User: Which surface of the Peptidase A2 domain-containing protein does this minibinder cover?

Target: MGFAYVRVTVHGRRGSREFRMLADTGSTYTVLSPESISELGLMETPYSVELTLADKRRIRAALFLAEVEVAGRRGPVLVVQVDTPTPLLGVYALETLGFKVNPKTGELEEISPEGGYLLNV

Starting binder: DEEERIVKELNRQISIFRKLLGGYELTKDLSEEYPEAVDLSEEFVKKIRRLENKVASIIYRYDNPEIQRLGFKLLIYMDEILIPYIFKLNQ

Computed backbone of the complex, before any changes:
């Protein structure tokens, strides 16, 4: 499976930051470090999920809410807090924003022009 | 009041999505509101995306712990219902 780095802007309550995330169809959730989550002030949910890491350890990770923007598409993304050096853009985020990963090249492709529109308040 | 109406609507949607996740046969209410769910159509996915955006907006707009708790739960359910669609697209 090919992997591509993608420029992703994450918007939190304390500010916004652009990351180089690995677009990873093997990851259900988008992953950010505790430090990044705290810096951005992502809204903590009362929920957590069990993850199986690449080394087969199982952990329970808290879920946070962010607004994520990729290539002009923006939408709400649930983010898991995991202390990892590489932030990951997960399959839920890709679906919310209307992208898929090309399985041969690892690059993002649009699957819906309407996906990821900014929500009007 | 408006926040009480929002709580009722979030609970109603949670009930609908919980039934969808359970794989139960669509009831009349489900088929009237989410007819596209039967085959996980692109129309269903678009409707879910719009609902996700609306729910997130509500969570941020109302500084209300019950609304936030229900909104987060609904976002989780909506992500989970889309897993089969995501796998179909990646084939």
């Amino acid at each position: 499976m090919g992997f591509a780095y993608v420029r992703v802007t994450v918007h939190g309550r304390r500010g916004s930051r652009e990351f180089r995330m690995l677009a990873d169809t093997g990851s259900t959730y988008t992953v950010l470090s505790p430090e990044s989550i705290s810096e951005l002030g992502l809204m903590e949910t009362p929920y957590s999920v069990e993850l199986t890491l690449a080394d087969k350890r199982r952990i329970r990770a808290a879920l946070f809410l962010a607004e994520v923007e990729v290539a002009g598409r923006r939408g709400p993304v649930l983010v898991v807090q995991v202390d990892t050096p590489t932030p990951l853009l997960g399959v839920y985020a890709l679906e919310t924003l209307g992208f898929k990963v090309n399985p041969k090249t690892g690059e993002l492709e649009e699957i819906s022009p309407e996906g990821g529109y900014l929500l009007n308040v | 009041d408006e926040e009480e109406r929002i709580v009722k609507e979030l609970n109603r949607q949670i009930s609908i999505f919980r039934k969808l996740l359970g794989g139960y046969e669509l009831t009349k209410d489900l088929s009237e509101e989410y007819p596209e769910a039967v085959d996980l159509s692109e129309e269903f996915v678009k409707k879910i995306r719009r609902l996700e955006n609306k729910v997130a907006s509500i969570i941020y707009r109302y500084d209300n712990p019950e609304i936030q708790r229900l909104g987060f739960k609904l976002l989780i359910y909506m992500d989970e219902i889309l897993i089969p669609y995501i796998f179909k697209l990646n084939q």

Advisor: Its second and third helices cover a largely hydrophobic patch around target Met43, Tyr47, Leu65 and Pro76, extending to the target helix bearing Tyr92 and Glu95. Every structure here, and every rise, fall or lack of change in affinity, is computed rather than measured. Each variant is compared with the reference, the best design so far.

User: What happens with p.Arg49Ser and p.Tyr60Lys in the binder?

Advisor: Arg49 forms a salt bridge with target Glu95, while Tyr60 lies against target Met43, Leu65 and Glu67. Predicted affinity falls sharply. The binder shifts, Ser49 only grazes target Thr96, and Lys60 pairs with Glu67 but leaves the hydrophobic residues. That exchange may be costly, though either mutation could be responsible.

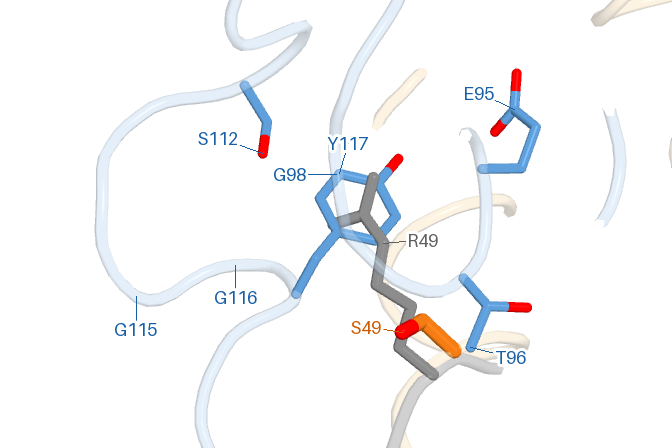
p.Arg49Ser near target Glu95 and Thr96, with the old side chain gray, the new one orange and target residues blue. The close-ups each come from a single predicted structure, whose polar contacts are dashed; the description keeps to bonds found in a majority of the models.

User: And p.Tyr60His with p.Glu80Ile?

Advisor: Tyr60 covers that same patch, and Glu80, in the third helix, brushes target Tyr92. The pair brings a steep fall in predicted affinity. No reliable binding arrangement emerges, so contacts cannot explain it.

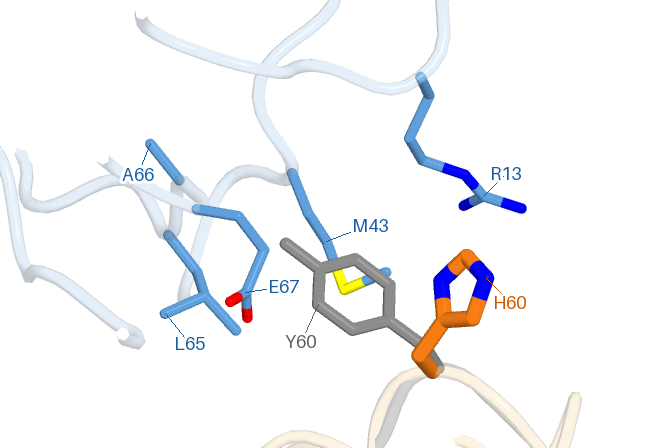
p.Tyr60His, overlaid on the reference pose, near target Met43, Leu65 and Glu67.

User: How about p.Tyr60Lys with p.Gln68Ile?

Advisor: Gln68 lightly touches target Met43, which Tyr60 also contacts. Predicted affinity again falls far, and the binder's placement is uncertain. Both variants with Lys60 fare poorly, hinting that lysine suits this greasy patch badly, but neither isolates it.

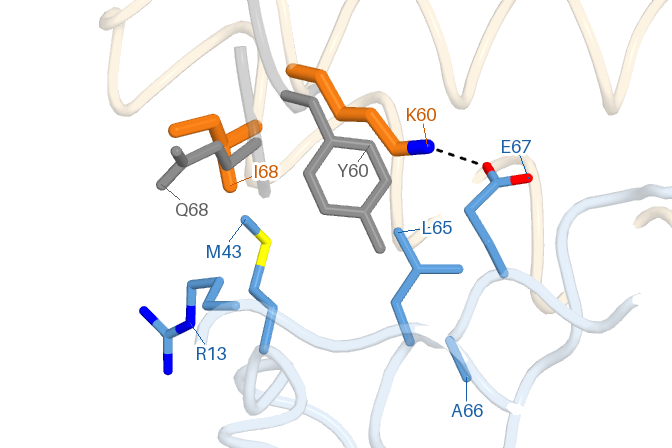
p.Tyr60Lys and p.Gln68Ile near target Met43, Leu65 and Glu67.

User: What about p.Asn53Gln, p.Ala56Leu, p.Tyr60Phe and p.Tyr85Phe together?

Advisor: Besides Tyr60's contacts, Asn53 skims target Arg74 to Pro76, Ala56 rests on that proline, and Tyr85 meets target Glu95. Predicted affinity falls heavily. Without a trustworthy modelled complex, the cause remains open.

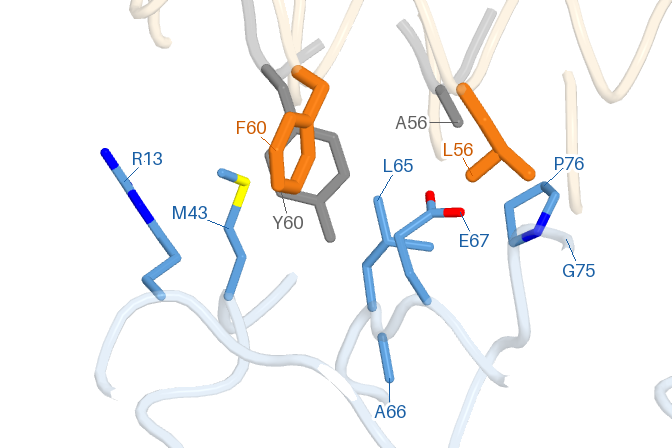
p.Tyr60Phe and p.Ala56Leu, overlaid on the reference pose, near target Met43, Leu65 and Pro76.

User: What do p.Lys54Gln and p.Ala56His do?

Advisor: In the second helix, Lys54 has no lasting target contact and Ala56 faces target Pro76. There is a large fall in predicted affinity. Yet Gln54 hydrogen-bonds to the backbone of target Leu118 and Leu119, and His56 reaches target Leu65 and Glu67. The added contacts don't explain the loss, though both poor results with larger residues at 56 suggest limited room.

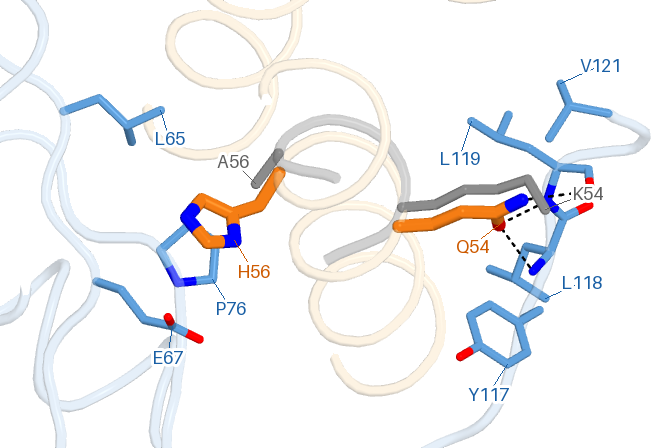
p.Ala56His and p.Lys54Gln near target Leu65, Pro76 and Leu119.

User: And p.Lys28Leu with p.Leu89Lys?

Advisor: Lys28, in a binder loop, makes no stable target contact, and Leu89, in the third helix, touches target Ile111. Predicted affinity rises, making this the reference. The binder repositions: Leu28 lies against target Pro46 and Tyr47 and bonds backbone to backbone with target Ser48, while Lys89 forms a salt bridge with target Glu95. Binder Leu26 and Asp29 also engage. The docked loop and the new charge pair may both contribute.

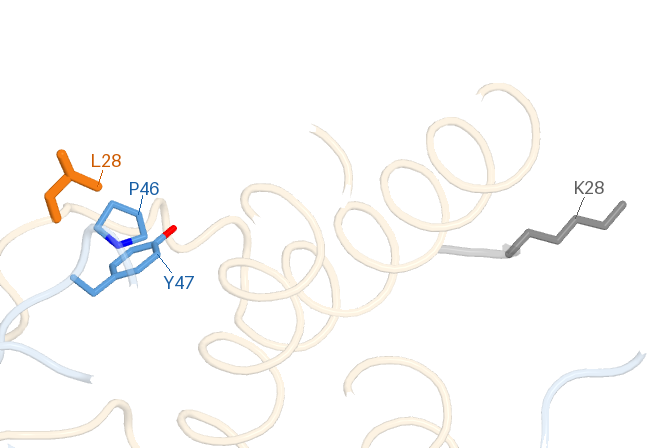
p.Lys28Leu near target Pro46 and Tyr47, with the old binder overlaid on the new pose.

User: What follows from p.Asp29Lys and p.Ile59Val?

Advisor: Asp29 hydrogen-bonds to target Ser48 and touches target Arg60, while Ile59 covers target Met43 and Leu65. Predicted affinity falls steeply. The pose changes, Lys29 disengages, binder Leu26 and Leu28 lose their packing, and Val59 retains only Met43. Repulsion from Arg60 could displace the loop, and valine may be too short for Leu65.

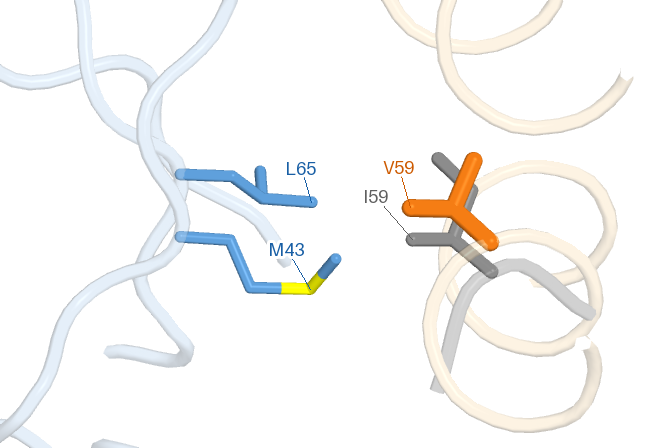
p.Ile59Val beside target Met43 and Leu65.

User: How does p.Gln68His with p.Lys73Glu fare?

Advisor: Gln68 and Lys73 only graze target Met43 and Tyr47, respectively. Predicted affinity holds about steady, so the reference stays. His68 settles against Met43, and Glu73 remains marginal. Tolerance of a charge reversal suggests that position 73 is peripheral.

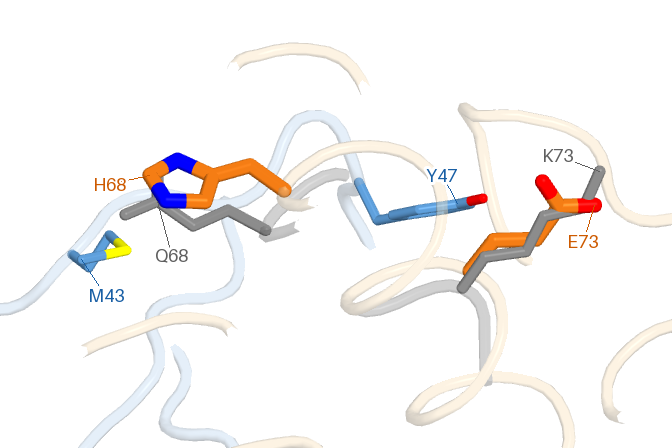
p.Gln68His and p.Lys73Glu near target Met43 and Tyr47.

User: And p.Asp29Ser with p.Tyr60Val?

Advisor: Asp29 engages target Ser48 and Arg60; Tyr60 covers target Met43, Leu65 and Glu67 and hydrogen-bonds to the Leu65 backbone. Predicted affinity is essentially unchanged, and neither mutation is kept. Both new residues make only faint contact, while binder Arg49 and Asn53 gain contacts with target Tyr92 and Pro76, perhaps compensating. Despite the earlier falls, tyrosine appears dispensable at 60 in this reference.

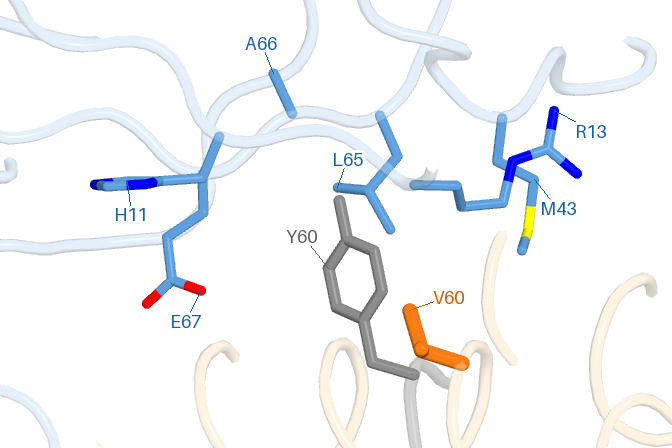
p.Tyr60Val near target Met43, Leu65 and Glu67.

User: What about p.Ile58Gln and p.Ile83Val?

Advisor: Ile58 makes no regular target contact, whereas Ile83 touches target Thr28 and Tyr92. Little changes in predicted affinity, and the reference stands. Gln58 stays off the interface and Val83 keeps Tyr92, which may be enough, even though binder Glu52 loses its hydrogen bond to that tyrosine.

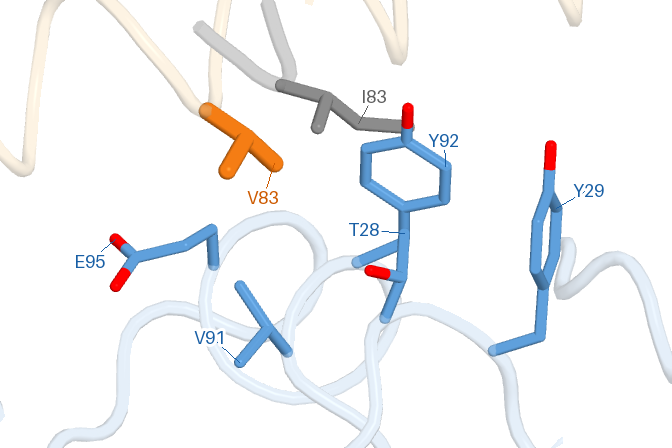
p.Ile83Val near target Thr28 and Tyr92.

User: What is the effect of p.Leu30Phe with p.Glu32Arg?

Advisor: Leu30 rests on target Tyr47 and Val49 and pairs with the backbone of target Ser48 and Glu50. Glu32 touches target Leu51 and hydrogen-bonds to target Thr52. Predicted affinity falls. The binder shifts, Phe30 reaches target Tyr29, Leu63 and Val80, and Arg32 detaches. Binder Leu28 now pairs with Glu50 instead of Ser48, suggesting that the loop slips into a less favorable alignment along the strand.

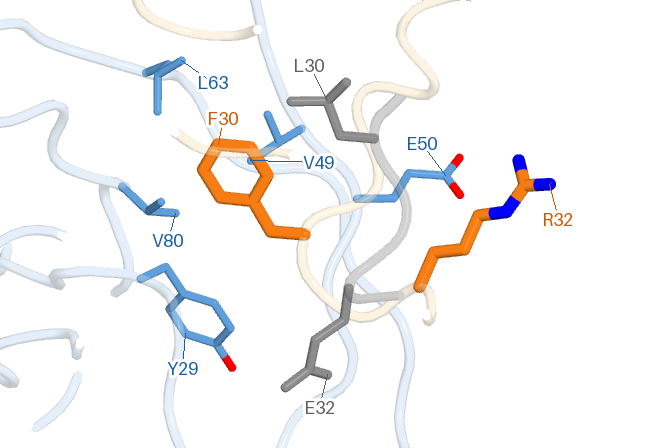
p.Leu30Phe and p.Glu32Arg near target Tyr29, Val49 and Glu50, with the old binder overlaid on the new pose.

User: And p.Glu52Met with p.Gln68Asn?

Advisor: Glu52 hydrogen-bonds to target Tyr92, and Gln68 brushes target Met43. A sharp fall in predicted affinity follows. Met52 touches Tyr92 without that bond, while Asn68 stays marginal. A polar partner may suit the tyrosine's hydroxyl better, but the previous loss of this bond was harmless, so the explanation is incomplete.

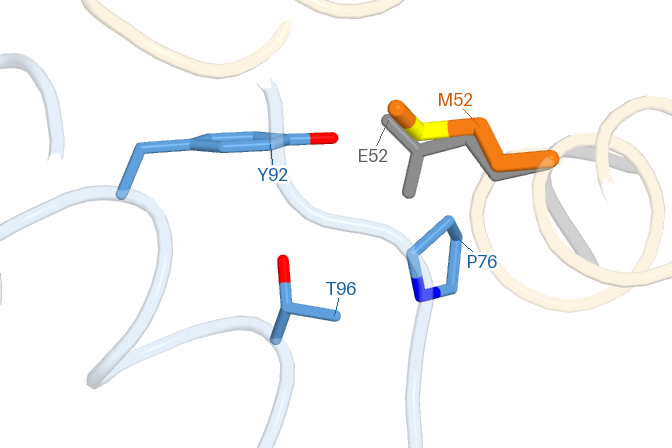
p.Glu52Met near target Pro76, Tyr92 and Thr96.

User: How about p.Glu32Asp and p.Arg49Val?

Advisor: Glu32 bonds to target Thr52, and Arg49 forms its salt bridge with target Glu95. Predicted affinity rises, and this variant becomes the reference. Asp32 pairs with target Arg58, despite the like charge of target Glu50 nearby. Binder Val49 and Val45 meet target Tyr117, to which binder Lys89 now hydrogen-bonds. The new charge pair and packing against the ring plausibly outweigh the lost bridge.

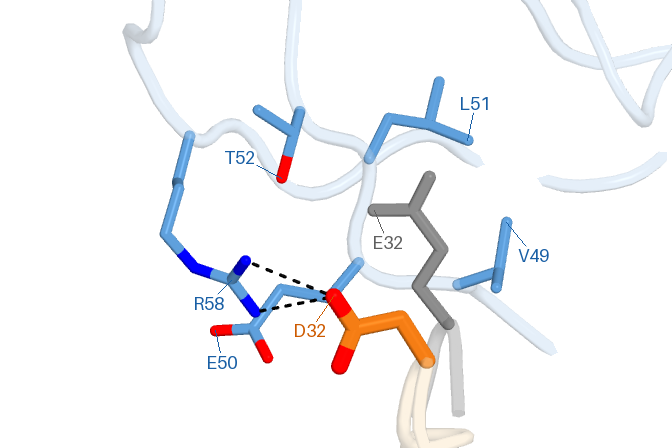
p.Glu32Asp near target Glu50, Thr52 and Arg58.

User: What happens with p.Lys46Ala, p.Glu52Gln, p.Asn53Gln and p.Asp79Ala?

Advisor: Lys46 touches target Tyr117, Asn53 touches target Pro76, and Glu52 and Asp79 both hydrogen-bond to target Tyr92. Together the mutations give a rise in predicted affinity, and all enter the reference. Gln52 keeps its bond, Gln53 stays on Pro76, Ala79 rests against Tyr92, and Ala46 hardly reaches Tyr117. Removing acids around Tyr92 may lower the cost of burying them, but no mutation can be credited alone.

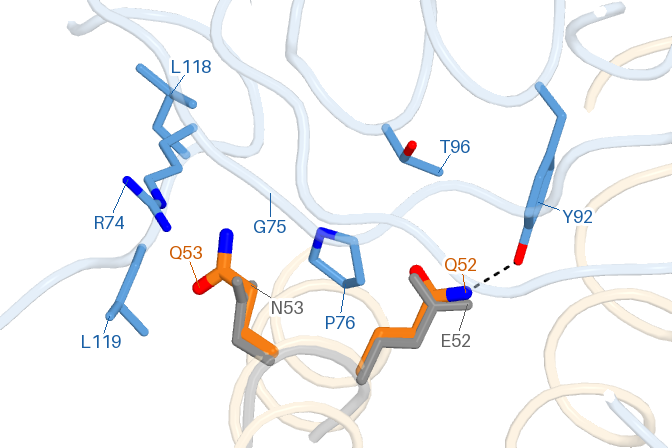
p.Asn53Gln and p.Glu52Gln near target Pro76, Tyr92 and Thr96.

User: And p.Leu26Glu with p.Ala46Leu?

Advisor: Leu26 lies against target Tyr47, while Ala46 skims target Tyr117. Predicted affinity falls. Leu46 gains packing on Tyr117, but Glu26 leaves the target, and binder residues 28 and 29 lose their bonds to target Ser48. Replacing a hydrophobic contact with a charge probably unsettles this end of the loop.

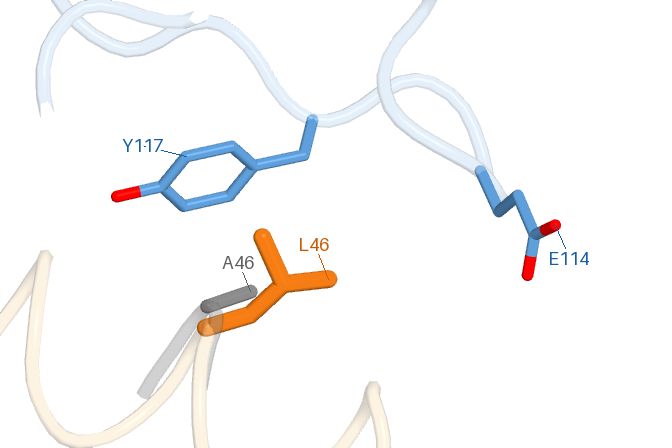
p.Ala46Leu near target Glu114 and Tyr117.

User: What do p.Leu28Ser and p.Asp29Asn do?

Advisor: Leu28 contacts target Pro46 and Tyr47 and pairs with the backbone of target Ser48; Asp29 engages Ser48 and target Arg60. Predicted affinity stays about level, leaving the reference in place. Ser28 loses the packing but keeps the backbone bond, and Asn29 preserves aspartate's contacts. Hydrogen bonding here seems to matter more than leucine's bulk or aspartate's charge.

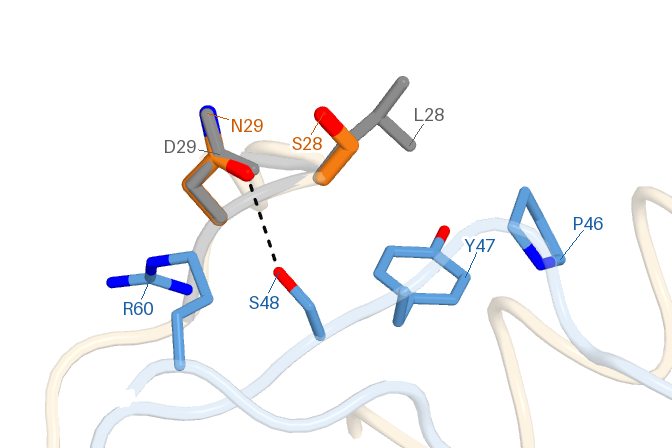
p.Leu28Ser and p.Asp29Asn near target Pro46, Tyr47, Ser48 and Arg60.

User: Which design is best overall?

Advisor: The current reference has a confidently modelled interface and far higher predicted affinity than the start. It carries p.Lys28Leu, p.Glu32Asp, p.Lys46Ala, p.Arg49Val, p.Glu52Gln, p.Asn53Gln, p.Asp79Ala and p.Leu89Lys.

Final binder: DEEERIVKELNRQISIFRKLLGGYELTLDLSDEYPEAVDLSEEFVAKIVRLQQKVASIIYRYDNPEIQRLGFKLLIYMAEILIPYIFKKNQ

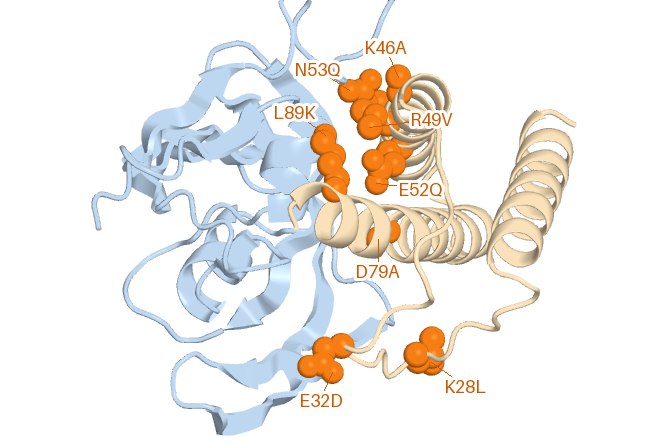
The whole final complex, with the target pale blue, the binder pale orange and side chains that differ from the start as orange spheres.

User: So what does this target want from a binder?

Advisor: The predictions favor a loop paired with the target strand at Ser48 and Glu50. Binder leucines at 26 and 30 cover target Tyr47, position 28 accepts leucine or serine, 29 suits a small polar residue, and aspartate at 32 meets target Arg58.

On the helices, they favor hydrophobic binder residues at 59, 72 and 75 over target Met43 and Leu65, with tyrosine or valine at 60 and a small residue at 56 against target Pro76. Target Tyr92 takes a hydrogen bond from binder Gln52 and nonpolar contacts from 79, 82, 83 and 86. Binder valines at 45 and 49 cover target Tyr117, and lysine at 89 pairs with target Glu95.

Since mutations come in groups, the cautions are tentative. The predictions disfavor binder variants with positive charges at 29, 32 or 60, glutamate at 26, methionine at 52, valine at 59, or added bulk at 30 or 56.